# Nanobody design against a Bacteroidales acyltransferase

The target is an acyltransferase from Bacteroidales, possibly a single domain of it.

Target sequence: MKLYQYIKPFFTSYLLNYFISYIPFWGVRKFFYKIVGIHLDTRSILDMGCYFIAPHKLTIGKYTHINRKCMLDARGYIKIGNNVSISHQVTLCSASHDFQSPTFDYISAPIIIEDNVWIGLNATILQGVTIREGCIIAAGSIVTKETEPYGVYAGIPAKKISTRNKNIQYNCTKFAYYRNFRKPYFK

Starting nanobody, numbered sequentially along the chain: QVQLVESGGGSVQAGGSLRLSCAASGVTSGIYPMGWFRQAPGKQREFVAAIKVSSGRTYYADSVKGRFTITRDNAKNTMYLQMDSLKPEDTAVYYCNAYIFDSDRLIEKYWGQGTQVTVSS

Predicted structure:
């Protein structure tokens, strides 16, 4: 059994999640996120305190803002599209176990969050869920099933309660730059 | 070079049936999820059906529930849409959609070129 198979994940887990994620300067935090393998467009922003599992299986498009202290478990892969707003303390968990398995079999399935989705604070997205374009997920919801485009979903488990206006004219990253010390002091 | 190729479209009388196929080629890993969308002339593209690879769970738009059935052959990377009790309002170009593992980008969204379905009254 090769030593690097134990040291690399252990070191990455501590360094990434308890040090790198708390560096206040976004440029520096972003640099290390790319080194650990997050497929991150440079025009997107992750706020401080996010926790990652399998960061090399995480893809984030452009103009996406992920707020403080989100849990991003990408063991089953996570693809986040463009102009996605993910509020505080959202959990994306792409791995689980089969409750019907007598041997507690591991399962994973990708979480896909399409463009212009807005996920409210403290929501949870489970493995294999696709959140279709333009959806809103209400705060505190648990999403267990694929959504319809531009739907508004709420509850535990989340159900469609309304439809969103399709005319999206905002950029999620516009105000995040001020909170993340985007530019070096000497500039 | 990942491709999605639809087939099985055509013309049929109201009440008839058609079976659409969507074959994925150039795939070196899994496909998640797969689905069908349609677009009638002058209308926005709308969701029809989807299937989750891992569980086989299916999902349908209300307008097609009970008439359309989506299935998948994992060994052939092929998805099927059985369309029964067809109505003139089902006339549209049908598009296959899938998220496919791409070695350069992990998971990318792919669309087929579309197949025409015409239902005459």

All structures and binding outcomes here are computational predictions, and none has been measured experimentally.

## CDR1 and the CDR3 loop

The first step combines Y32A in CDR1 with Y99L in CDR3, and predicted affinity decreases. Both replacements remove an aromatic ring, but neither design has a reliable pose, so contacts cannot explain the result. The starting nanobody remains the running best.

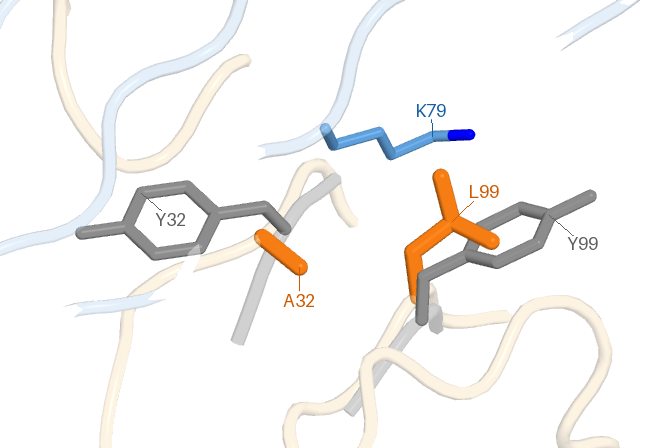
Y99L and Y32A near target Lys79, with the old binder laid onto the new pose; old side chains are gray, new ones orange and target residues blue. Here and below, any dashes link polar atoms that lie close in one sampled model; only those that persist from model to model count as bonds in the text.

With F101V and L106R, both in CDR3, predicted affinity increases. A well-defined pose emerges, in which the binder's Val101 rests against target Tyr77 and its Arg106 against target His39. A compact valine and a long, flexible arginine may suit these ring surfaces, although their contributions cannot be separated. The pair is carried forward.

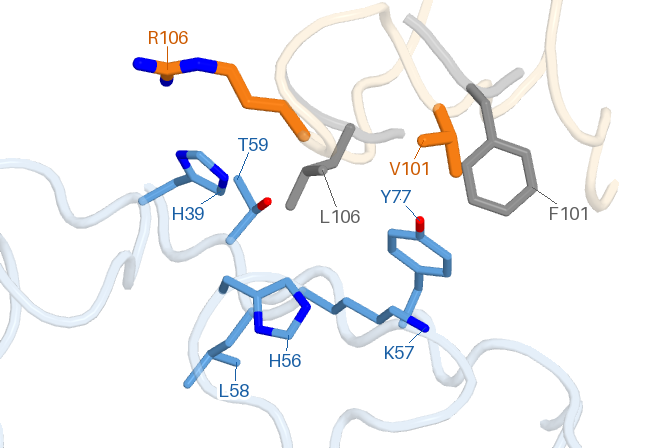
L106R and F101V with target His39, His56, Thr59 and Tyr77.

R105K, also in CDR3, increases predicted affinity. The arginine lay against target His56 and hydrogen-bonded to it. Lysine gives up that bond, but keeps the packing and also reaches target Tyr77. Fitting a slimmer chain against both rings seems to be worth more than the bond, and this design becomes the running best.

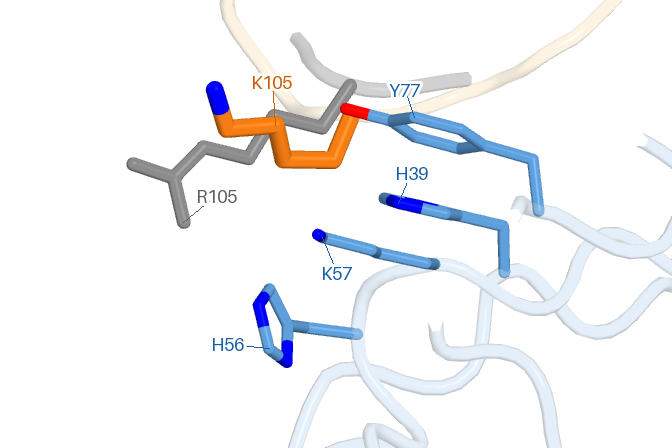
R105K with target His39, His56, Lys57 and Tyr77.

Predicted affinity decreases sharply when Y99D and E108W are made together in CDR3. The binder's Tyr99 had covered target Lys79 and Ile112 and hydrogen-bonded to Glu114, while its Glu108 formed a salt bridge with Lys79. The variant cannot be placed with confidence. Either an acid beside target Glu114 or the loss of Lys79's charge partner could be responsible.

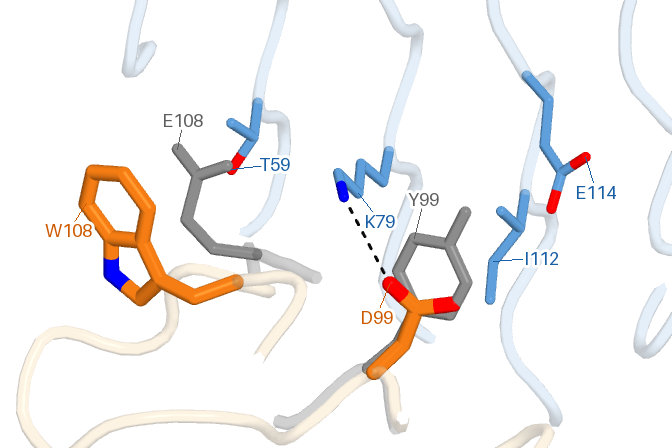
Y99D and E108W with target Thr59, Lys79, Ile112 and Glu114.

The next step joins Y32F in CDR1 to D104R, I107M and K109R in CDR3, and predicted affinity increases. The binder's Phe32 adds target Tyr77 to the tyrosine's contact with Pro110. Its Met107 keeps a main-chain hydrogen bond to target Thr59 and spreads from Lys79 onto Tyr77, Pro110 and Ile112. Binder residue 104 retains its main-chain bond to target His39, and residue 109 its salt bridge to target Glu114, though now near the like-charged Arg132. Broader hydrophobic packing is a plausible explanation, but no replacement is isolated. All four enter the running best.

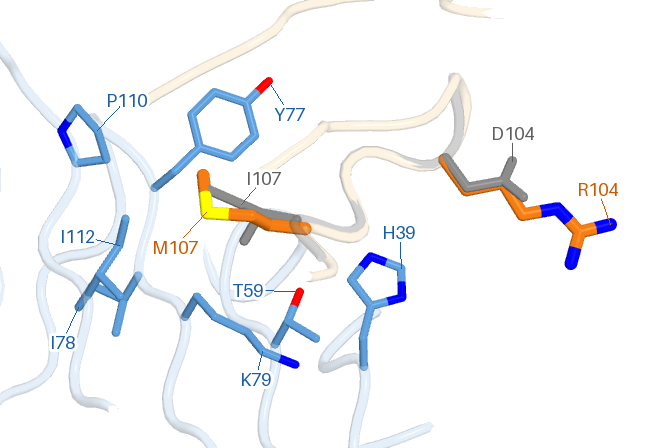
I107M and D104R with target His39, Thr59, Tyr77, Lys79, Pro110 and Ile112.

## CDR3 from target His39 to Glu114

R104A leaves predicted affinity essentially unchanged. Alanine makes the same backbone hydrogen bond to target His39, which suggests that the arginine side chain adds little. The running best keeps Arg104.

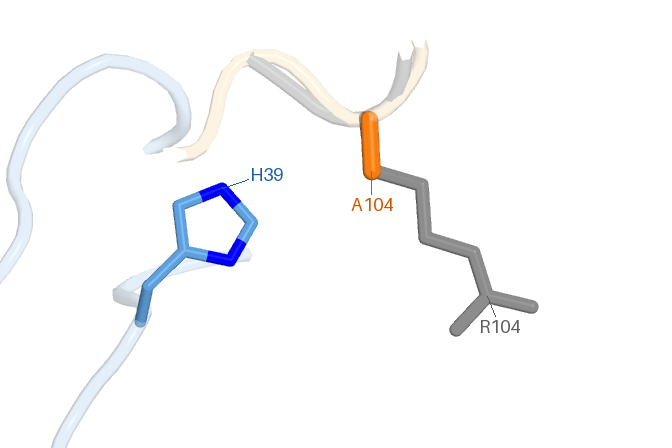
R104A beside target His39.

Combining Y99F, V101F, K105G and R106G brings a large decrease in predicted affinity, and no dependable pose remains. The binder loses the hydroxyl suited to bonding with target Glu114 and gains bulk where valine met target Tyr77. The glycines remove side chains that lay along target His56, Lys57, Tyr77, His39 and Thr59, and may also loosen the loop. Any of these could contribute.

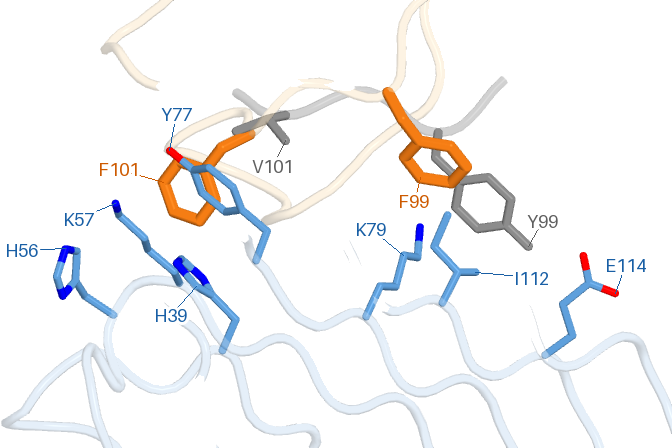
Y99F and V101F with target Tyr77, Lys79, Ile112 and Glu114.

Under F32Y, V101W, E108H and R109N, predicted affinity decreases steeply. The first two enlarge binder residues that touched target Tyr77, and the others remove the charges paired with target Lys79 and Glu114. Because the pose becomes uncertain, crowding and lost salt bridges are only candidate causes.

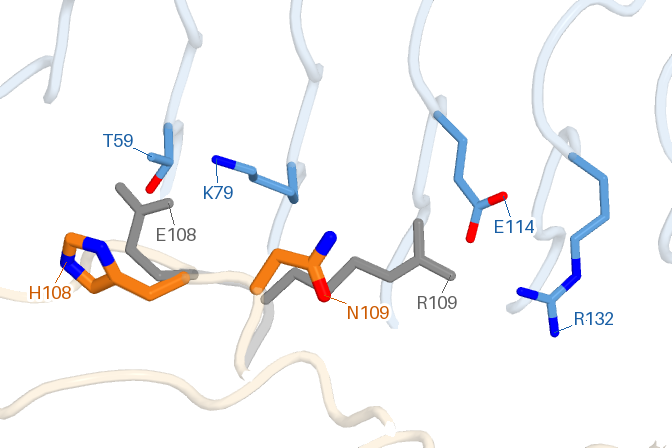
R109N and E108H near target Lys79, Glu114 and Arg132, with the variant laid onto the earlier pose.

For Y99Q with R104H, predicted affinity decreases markedly. The binder's His104 preserves the backbone bond to target His39. Its Gln99, however, touches only target Ile112, giving up tyrosine's contacts with Lys79 and Glu114, and framework Phe47 leaves target Pro149. The contacts point toward position 99, although the two replacements are not separated.

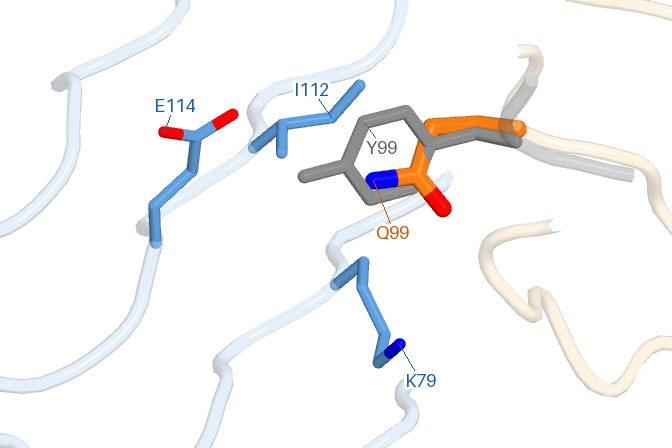
Y99Q with target Lys79, Ile112 and Glu114.

## CDR2 and the charged contacts of CDR3

K52R in CDR2, together with R104D, K105R and R106L, decreases predicted affinity considerably. The binder's Lys52 had hydrogen-bonded to target Thr130 and the Gly128 backbone and formed a salt bridge with Glu146. Arginine holds only Gly128, perhaps because its broad tip fits poorly there. In CDR3, Asp104 has no lasting contact, Arg105 merely grazes target Tyr77, and Leu106 keeps target His39, but both Leu106 and Met107 lose target Thr59. A new contact between binder Tyr59 and target Lys145 evidently does not compensate.

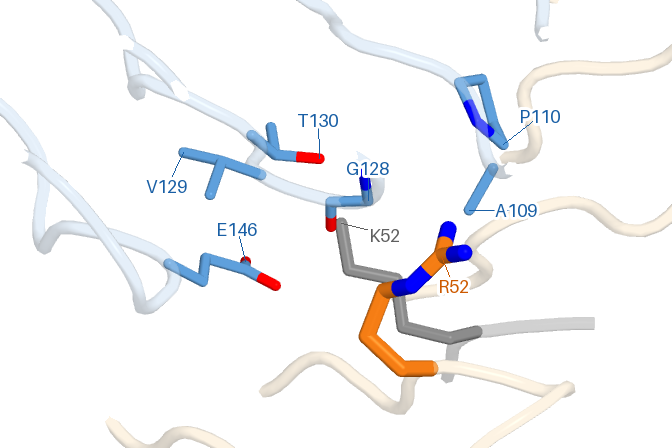
K52R with target Gly128, Thr130 and Glu146.

R109Y alone produces a large decrease in predicted affinity. Tyrosine cannot reproduce the salt bridge to target Glu114 and finds no steady partner. The pose shifts, and binder Phe47, Lys52 and Tyr59 lose contacts with target Pro149, Thr130 and Glu146, respectively. The charge pair therefore appears to help position the whole nanobody.

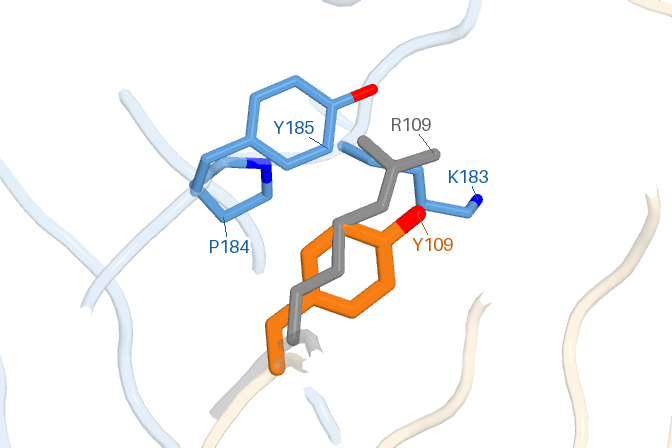
R109Y near target Lys183, Pro184 and Tyr185, with the old binder laid onto the new pose.

When F32L, K52V, S54T and E108Q are combined, predicted affinity decreases greatly. The binder's Leu32 keeps target Pro110 but misses Tyr77. In CDR2, Val52 cannot make lysine's polar bonds and only brushes target Gly128 and Glu146, while Thr54 settles more closely against target Ala109. The neutral Gln108 scarcely reaches target Lys79, and binder Tyr99 stops packing against target Glu114. The two lost salt bridges are likely contributors.

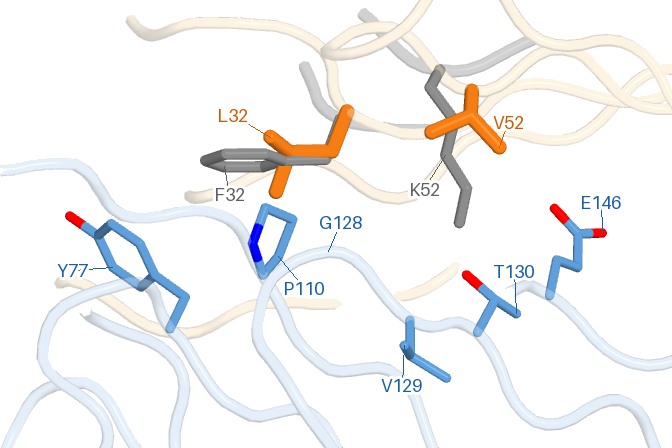
K52V and F32L with target Tyr77, Pro110, Gly128, Thr130 and Glu146.

The CDR3 replacements R104F, R106V, E108I and R109Y also decrease predicted affinity sharply. Four charged residues become largely hydrophobic, removing the partners of target Lys79 and Glu114, and the model finds no convincing pose. Since R109Y is costly by itself, the share of the others is unknown.

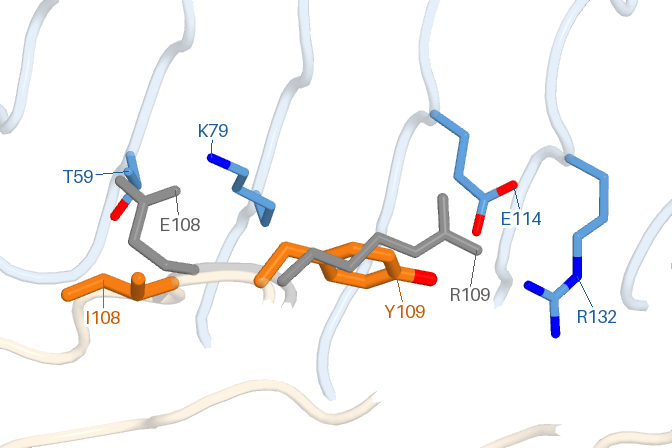
R109Y and E108I near target Lys79, Glu114 and Arg132, with the variant laid onto the earlier pose.

## Side chains along the target's strands

With Y99W, predicted affinity decreases substantially. Tryptophan still covers target Lys79 and Ile112, but loses both the hydrogen bond and the packing with Glu114. Binder Met107 gains a backbone bond to target Lys79, while Phe47 separates from target Pro149. An aromatic ring alone seems insufficient, and tyrosine's shape and hydroxyl probably both matter.

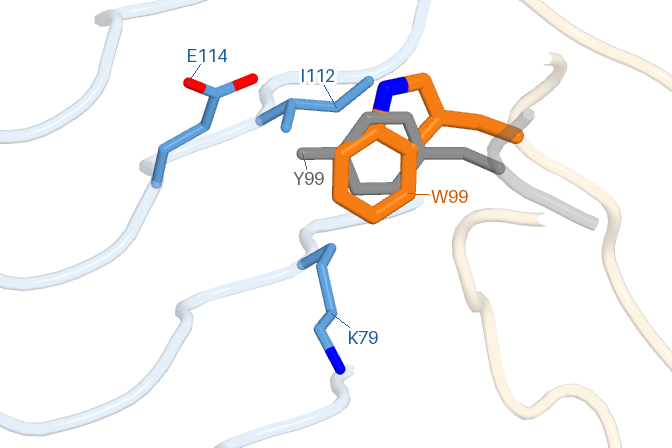
Y99W with target Lys79, Ile112 and Glu114.

R106V decreases predicted affinity. Valine touches target His39 but, unlike arginine, does not reach Thr59. Nearby, binder Arg104 loses its bond to His39, and Lys105 leaves target His56 and Tyr77. The long side chain may help seat this whole stretch of CDR3.

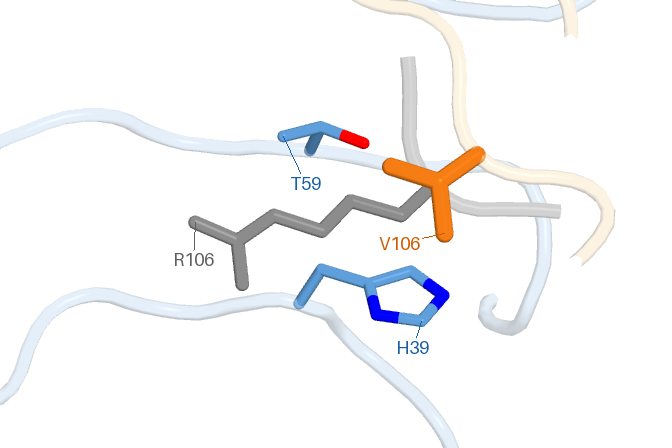
R106V with target His39 and Thr59.

Predicted affinity decreases heavily with M107E, and the pose is no longer trustworthy. Methionine had bonded through its backbone to target Thr59 and lain across Tyr77, Lys79, Pro110 and Ile112. Burying a carboxylate on this mostly nonpolar patch is probably unfavorable, even with a lysine nearby.

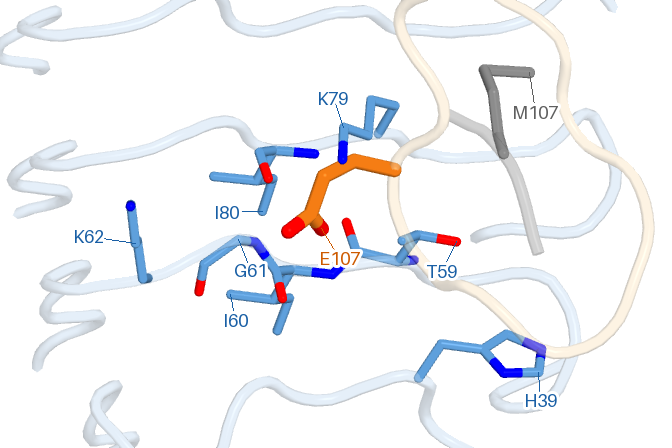
M107E near target His39, Thr59 and Lys79, with the variant laid onto the earlier pose.

P33E, in CDR1, increases predicted affinity. Proline lay against target Ile112, whereas glutamate hydrogen-bonds to target Thr130 and forms a salt bridge with Arg132. The binder's Arg109 is also no longer close to that like charge. These gains apparently outweigh the lost packing and the new acid's proximity to target Glu114, and the replacement is kept.

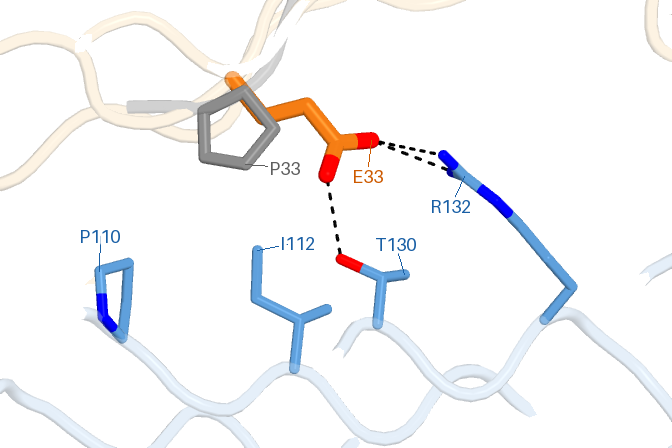
P33E with target Pro110, Ile112, Thr130 and Arg132.

## The interface as a whole

The best design overall carries Y32F, P33E, F101V, D104R, R105K, L106R, I107M and K109R. Its predicted affinity is far above that of the starting nanobody, and its interface is modelled with confidence.

Final sequence: QVQLVESGGGSVQAGGSLRLSCAASGVTSGIFEMGWFRQAPGKQREFVAAIKVSSGRTYYADSVKGRFTITRDNAKNTMYLQMDSLKPEDTAVYYCNAYIVDSRKRMERYWGQGTQVTVSS

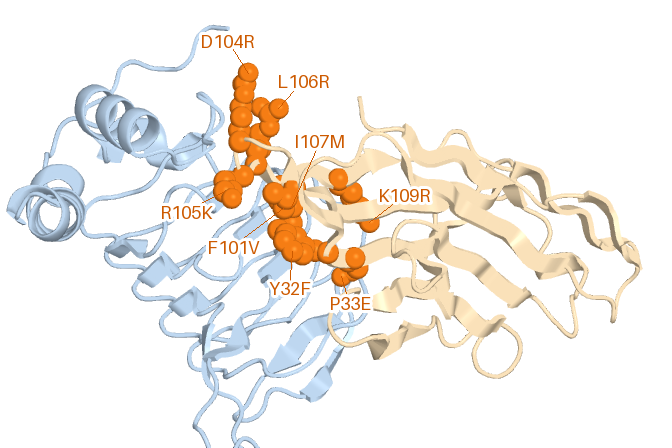
The final complex, with the target pale blue, the binder pale orange and side chains that differ from the start as orange spheres.

The predictions favor a hydrophobic core surrounded by matched charges. On the binder, Phe32, Val101 and Met107 cover the patch around target Tyr77, Pro110 and Ile112, while Tyr99 spans target Lys79, Ile112 and Glu114. Long side chains suit binder positions 105 and 106, with lysine along target His56 and Tyr77 and arginine across target His39 and Thr59. Position 104 appears to contribute mainly its backbone.

Around this core, the favored binder has Glu33 opposite target Arg132 and a positive residue at 109 opposite target Glu114. Its Glu108 and Lys52 pair with target Lys79 and Glu146, although these two were only ever replaced in combinations. Framework Arg45 and Phe47 extend the interface to target Glu133 and Pro149. The predictions argue against removing the salt bridges, exchanging Tyr99 even for another large aromatic, shortening Arg106 or placing an acid at binder position 107.